Client: The target is a carrier domain-containing protein from Streptomycetaceae: MTPTEESLTALWTQALGAAPESVDTEFFAAGGTSLALVQLLAGVEDAWGVELPLDRLFAEGFSVRGAAAALDESLLGGLSAEELEVLQAELDGMSEDEVSALLGDAEAPSGQQA

The starting minibinder is: SNNMTPAEKDLLRRDLTKVLRGLARAIDIWEREYAREGKESTRQKIIAAKAFRDDLVEIKAGL

Backbone model:
Amino acid sequence: MTPTEESLTALWTQALGAAPESVDTEFFAAGGTSLALVQLLAGVEDAWGVELPLDRLFAEGFSVRGAAAALDESLLGGLSAEELEVLQAELDGMSEDEVSALLGDAEAPSGQQA
Amino acid sequence: SNNMTPAEKDLLRRDLTKVLRGLARAIDIWEREYAREGKESTRQKIIAAKAFRDDLVEIKAGL
């Protein structure tokens, strides 16, 4: 069980009063209600600071495994396509000396070097 | 429920509104996808999401 799955299992248990039988147990099949799901989603936002995208949650399924997959993807996909393009260009443009200086943590970074 | 304080009801209203906005976005995405591709799996997701939305609208209206 991943750390994300462990944290979501705790929120699930809090919402339903019982731990899921497995990470694949479906929330509504286990007795979850629409209200309990809203409260679980609020708990996710409180714990990770991001909204869980519902389109991904419906696609992955309402299980601990599915919610963890959607959450992990949301955290990685928080960058827009433009932000990802800028980040890629910055990394591609860095010399070995620039990478060493950044990893050495000698100075506060600024956006002017992009 | 009769056991909720006004502050707890206000917090729940905000949480319901956030989820309803997310559902509106998801349904919009899938309706456009369905119009383009016509997949039964997309249609089933739309139906499920609308049922969930209708449940939440009723819950919110009862607060």

Where do they meet?

Consultant: Two binder helices cover a mostly helical site. The target offers hydrophobic L35, L37, V38, L41, L54 and F58, along with polar S34 and acidic E45 and D55. Both chains have a D55, so I specify which. Every structure and effect on binding here is a prediction model's judgment of the interface, not a measurement.

Client: What does R25I/F52I do to the binder?

Consultant: Computed binding goes up, and this becomes the working design. Position 25 has no stable target contact either way. Position 52, on the second helix, keeps target L37 and trades S34 and F58 for F28. A smaller hydrophobe may fit better, though neither substitution is tested alone.

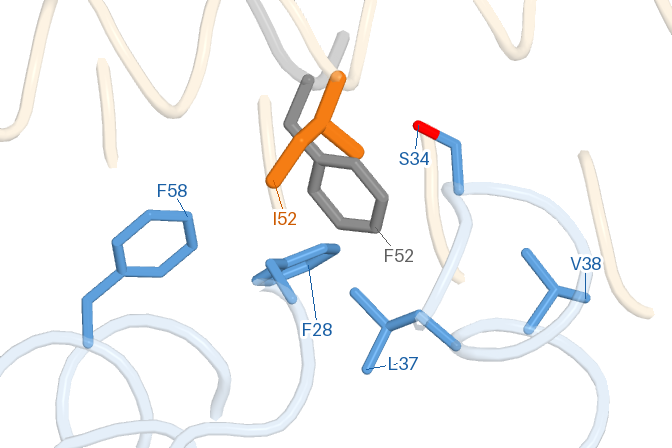
F52I near target F28, S34, L37, V38 and F58, with the old side chain gray, the new one orange and target residues blue. Dashes in these pictures mark polar contacts in a single prediction; only those that persist from model to model count as bonds in the text.

Client: And V19I/A26I?

Consultant: Computed binding drops sharply. On the first helix, V19 rests against target V38 and L41, while A26 has no stable contact in the working design. The mutant cannot be placed reliably, so crowding is only a guess.

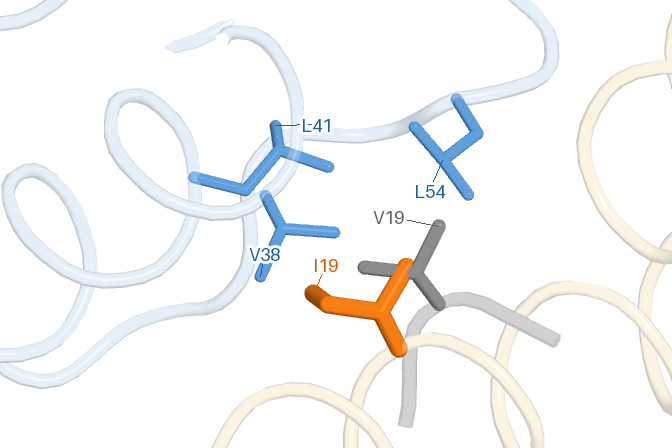
V19I beside target V38, L41 and L54.

Client: What about W30F?

Consultant: It is far more likely to bind, by the model, and is carried forward. Like tryptophan, phenylalanine lies against target D55 and F58, but binder A26 now reaches target L54, and binder I29 reaches target D55. The smaller ring may let the first helix settle closer.

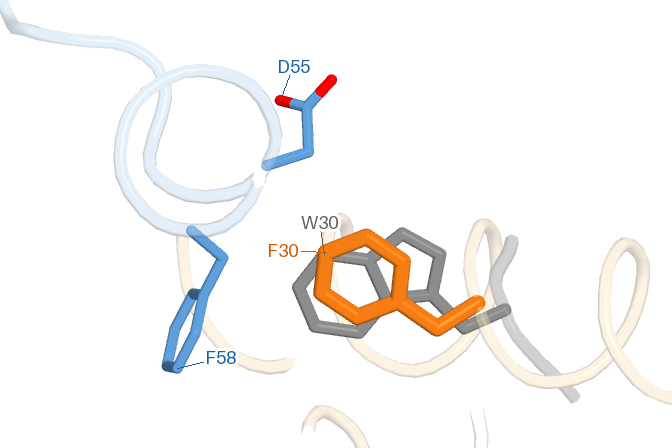
W30F beside target D55 and F58.

Client: How does I52A/D55T fare?

Consultant: Computed binding falls steeply. In the working design, I52 touches target F28, L37 and F58, and binder D55 hydrogen-bonds to target S34. The mutant has no dependable pose. Alanine plausibly leaves a gap, and threonine may miss the hydrogen bond.

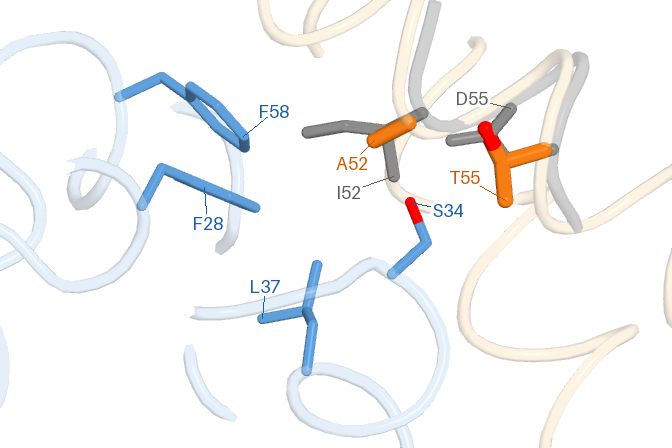
I52A/D55T with target F28, S34, L37 and F58.

Client: And D15N/A49Q?

Consultant: The model finds it much less likely to bind. Binder D15 only grazes target V38 and A42, while A49 sits against target F58. Glutamine may be too long there, but the mutant's placement is too uncertain to tell.

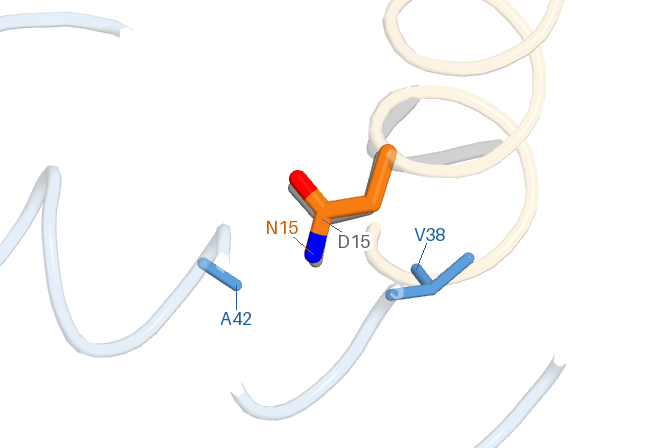
D15N, overlaid on the earlier pose, near target V38 and A42.

Client: What happens with I52Y?

Consultant: Computed binding goes far down. Tyrosine keeps target F28 and F58 but loses L37, and the binder shifts. As the only substitution, it suggests that a bulky ring with a hydroxyl suits this hydrophobic spot poorly.

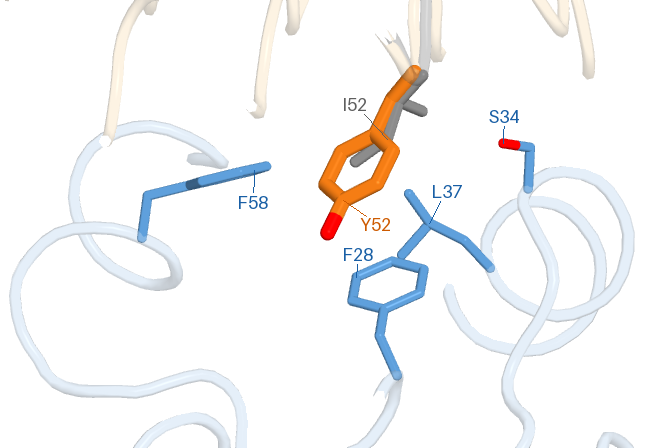
I52Y among target F28, S34, L37 and F58.

Client: And I52L/D55N?

Consultant: Binding is much less likely, by the model, with no trustworthy pose. Leucine changes the branching against target F28, L37 and F58, and asparagine removes the charge beside target S34. Both mutants that replace binder D55 fare badly, but both also alter I52, so the cause stays open.

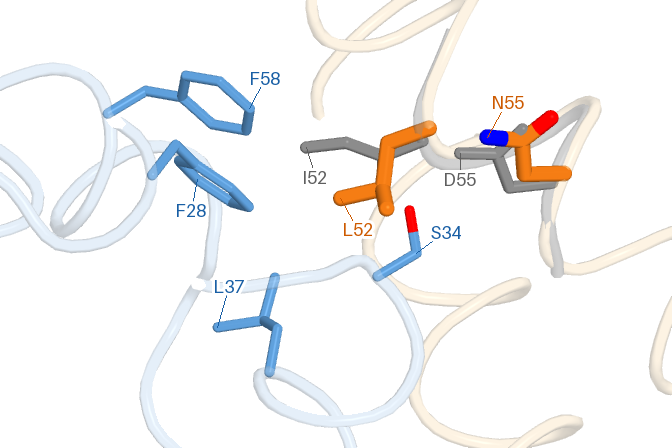
I52L/D55N, overlaid on the earlier pose, with target F28, S34, L37 and F58.

Client: What does L16I/K45L do?

Consultant: Computed binding rises, and both substitutions join the working design. Position 16 touches target V38 as before. Binder L45 keeps lysine's contact with target F58 and adds A59, while I52 exchanges target L37 for S34. Leucine plausibly suits that nonpolar patch better than a charged side chain, although I16 may contribute.

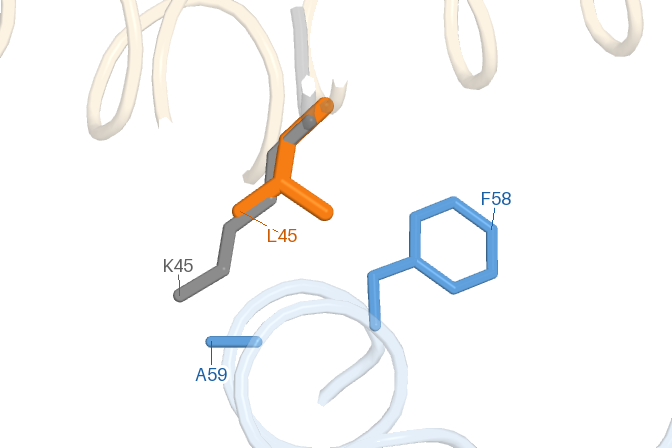
K45L beside target F58 and A59.

Client: How about G22Y/F30H?

Consultant: There is a large fall in computed binding. Tyrosine leans on target L54, which glycine only brushed, but histidine loses target F58 and scarcely reaches target D55. Binder A26 also loses target L54, and L45 loses target A59. The more polar ring may be a poor replacement for phenylalanine, or tyrosine may push the helix away.

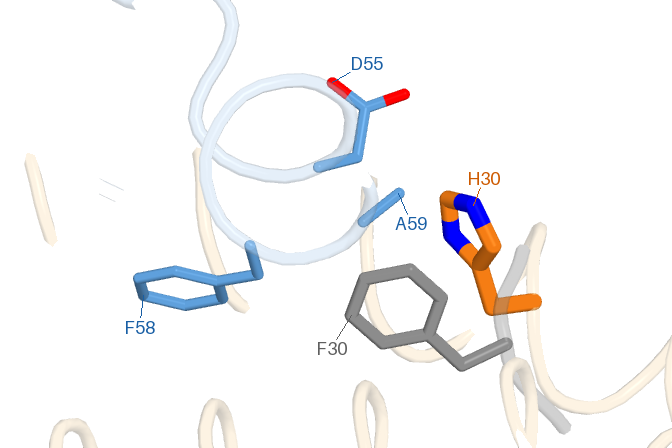
F30H near target D55, F58 and A59.

Client: And K18I/A26E?

Consultant: This mutant is far less likely to bind, by the model. Isoleucine forfeits the salt bridge from K18 to target E45, and glutamate puts a negative charge near target D55. Binder I29 and F30 both lose that aspartate, which is consistent with repulsion, though the missing bridge may matter too.

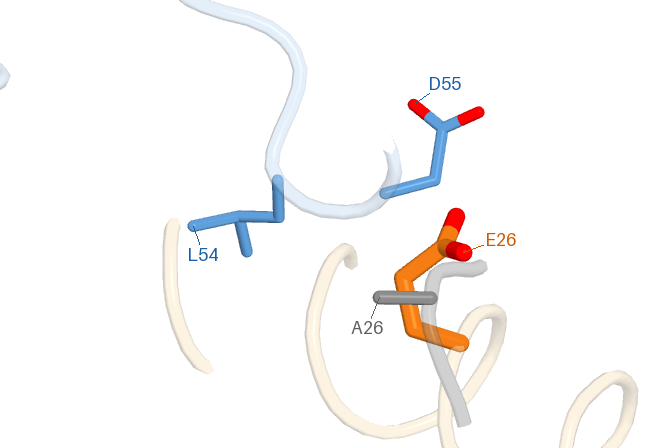
A26E beside target L54 and D55.

Client: What about R21P/L23Y?

Consultant: Computed binding drops a long way. Position 21 has no lasting target contact before or after. Tyrosine keeps leucine's contacts with target L54 and F58 and adds L41, while binder K18 switches its salt bridge from target E45 to D46. These contacts hardly explain the drop. Proline may distort the helix, or the hydroxyl may be costly to bury.

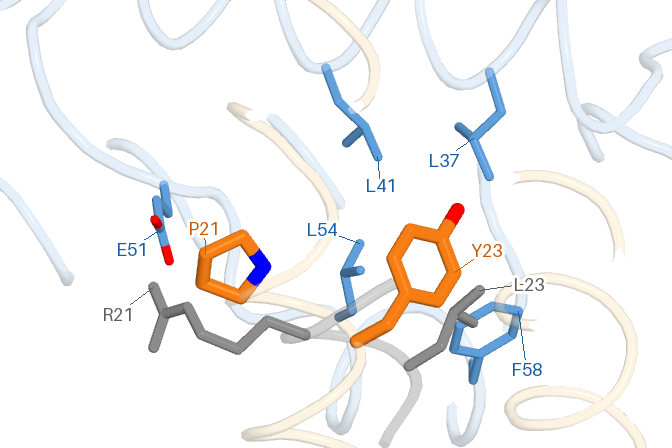
R21P/L23Y with target L37, L41, E51, L54 and F58.

Client: And K18F/G22L?

Consultant: Computed binding is about level, so the working design stands. Phenylalanine gives up the salt bridge but lies across target L41, A42, E45 and E51, and leucine meets target E51 and L54. The added packing may offset the lost charge pair.

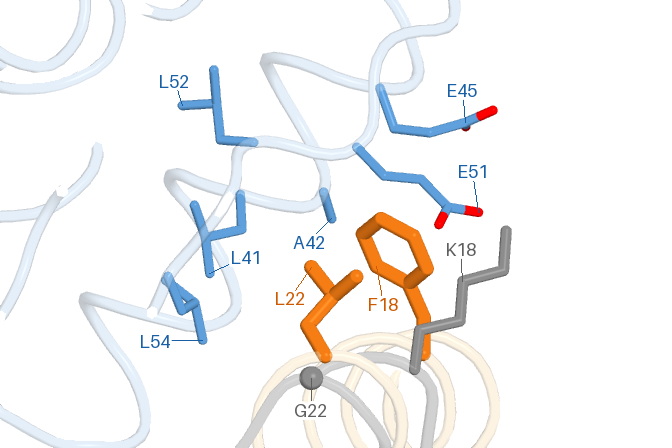
K18F/G22L with target L41, A42, E45, E51, L52 and L54.

Client: How does V19W/A49W do?

Consultant: The model rates binding as far less likely and finds no reliable arrangement. Binder V19 already fits against target V38 and L41, so tryptophan may overfill that space. A49 has no stable target contact in the working design, but a large ring there could also interfere.

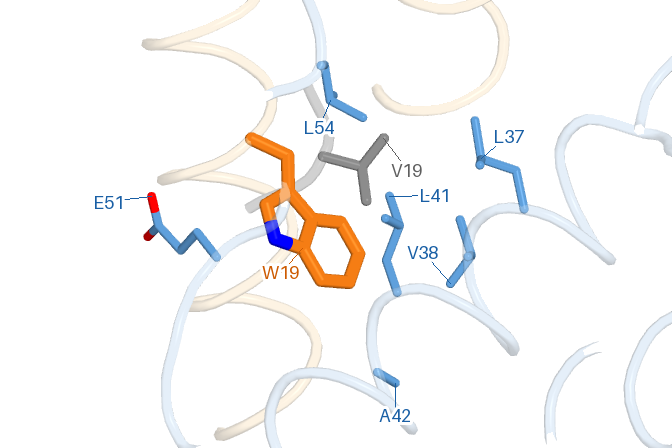
V19W among target L37, V38, L41, A42, E51 and L54.

Client: And I29Q/L45F?

Consultant: Computed binding goes down. Position 29 still touches target D55, and position 45 still touches target F58 and A59. Binder I52, however, loses target S34 and F58 while regaining L37. The larger ring may nudge the second helix, though glutamine's effect cannot be separated out.

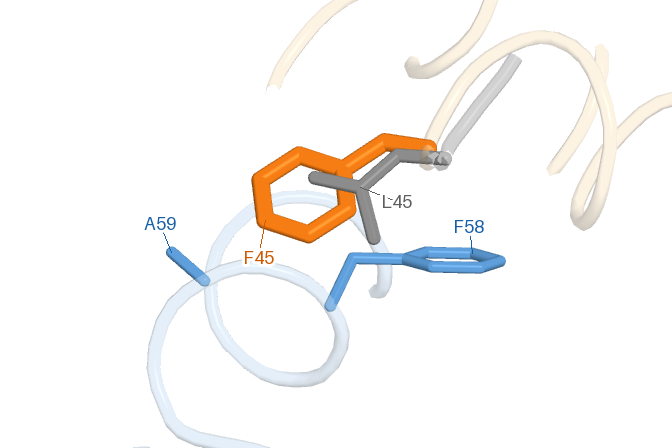
L45F beside target F58 and A59.

Client: What does D15R/I52V do?

Consultant: It leaves computed binding essentially unchanged and is not kept. Where aspartate only skimmed the target, arginine contacts its A42 and forms a salt bridge with its D46. Valine retains target F28, S34 and F58. Binder K18 also gains a bridge to target E51, and A48 reaches target F58, so extra contacts need not improve a prediction.

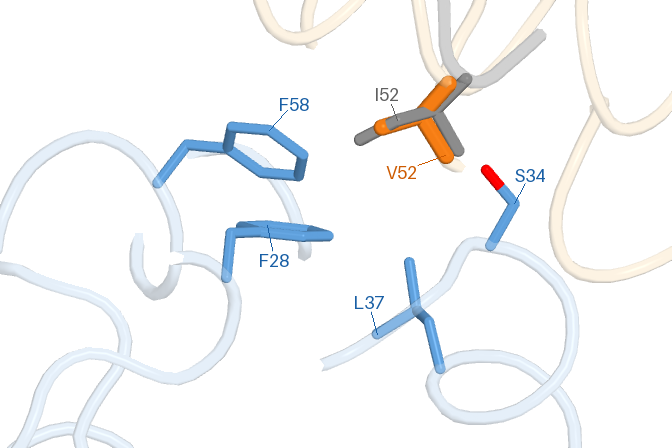
I52V among target F28, S34, L37 and F58.

Client: And L56F?

Consultant: Computed binding falls heavily. Binder L56 nestles against target S34 and V38, and with phenylalanine the model cannot settle on a pose. There is probably too little room for the ring.

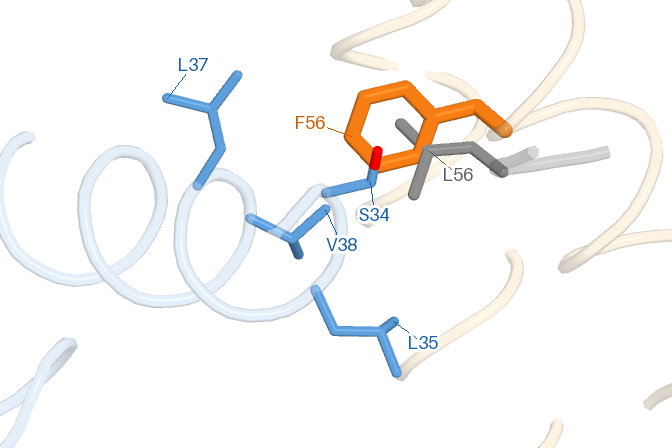
L56F near target S34, L35, L37 and V38.

Client: What about D28E/I52V?

Consultant: It is about as likely to bind, by the model, so the working design stays. Binder position 28 makes no consistent target contact with either acid. Valine again keeps target F28, S34 and F58, and binder A48 gains F58. A slightly smaller beta-branched side chain appears tolerable at 52.

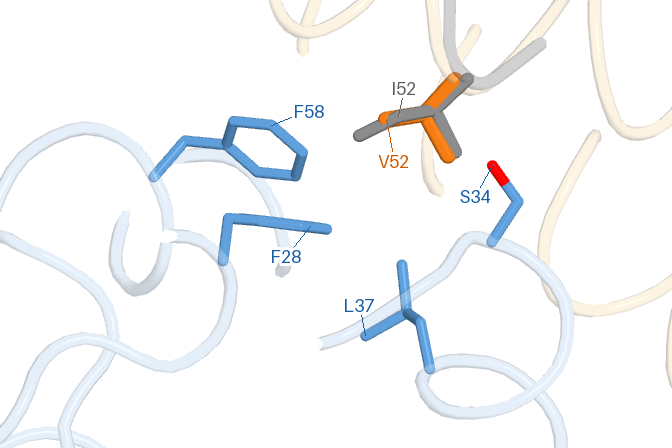
I52V with target F28, S34, L37 and F58.

Client: Which design ranks highest overall?

Consultant: The one carrying L16I/R25I/W30F/K45L/F52I, with a confidently predicted interface and computed binding far above the start: SNNMTPAEKDLLRRDITKVLRGLAIAIDIFEREYAREGKESTRQLIIAAKAIRDDLVEIKAGL

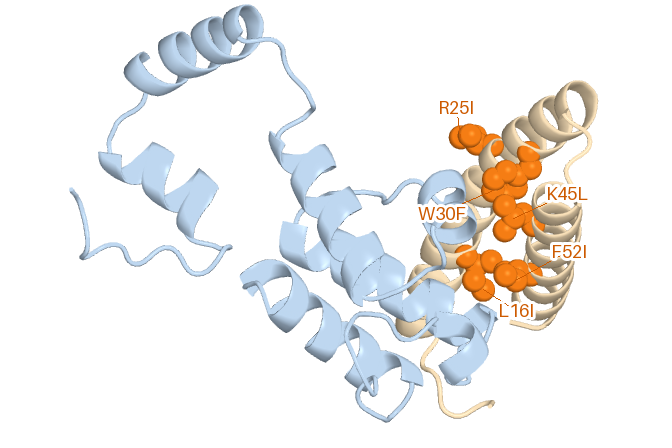
The whole final complex, with the target pale blue, the binder pale orange and side chains that differ from the start as orange spheres.

Client: What does this target want from a binder?

Consultant: The predictions favor moderately sized hydrophobes. On the first helix, L12, I16, V19 and L23 cover target L35, V38, L41, L54 and F58. Small A26, with I29 and F30, lies against target D55, and phenylalanine over tryptophan at 30 is the clearest single gain.

On the second helix, they favor leucine at 45 against target F58 and A59, isoleucine or valine at 52 against target F28, S34 and F58, and leucine at 56 against target S34 and V38. Binder D55 supplies a hydrogen bond to target S34. K18 pairs with target E45, although hydrophobes at both 18 and 22 do about as well.

They disfavor tyrosine at binder position 52 and phenylalanine at 56. Paired substitutions also caution, less conclusively, against enlarging positions 19 or 49, replacing binder D55, putting histidine at 30 or proline within the first helix, and bringing an acid close to target D55.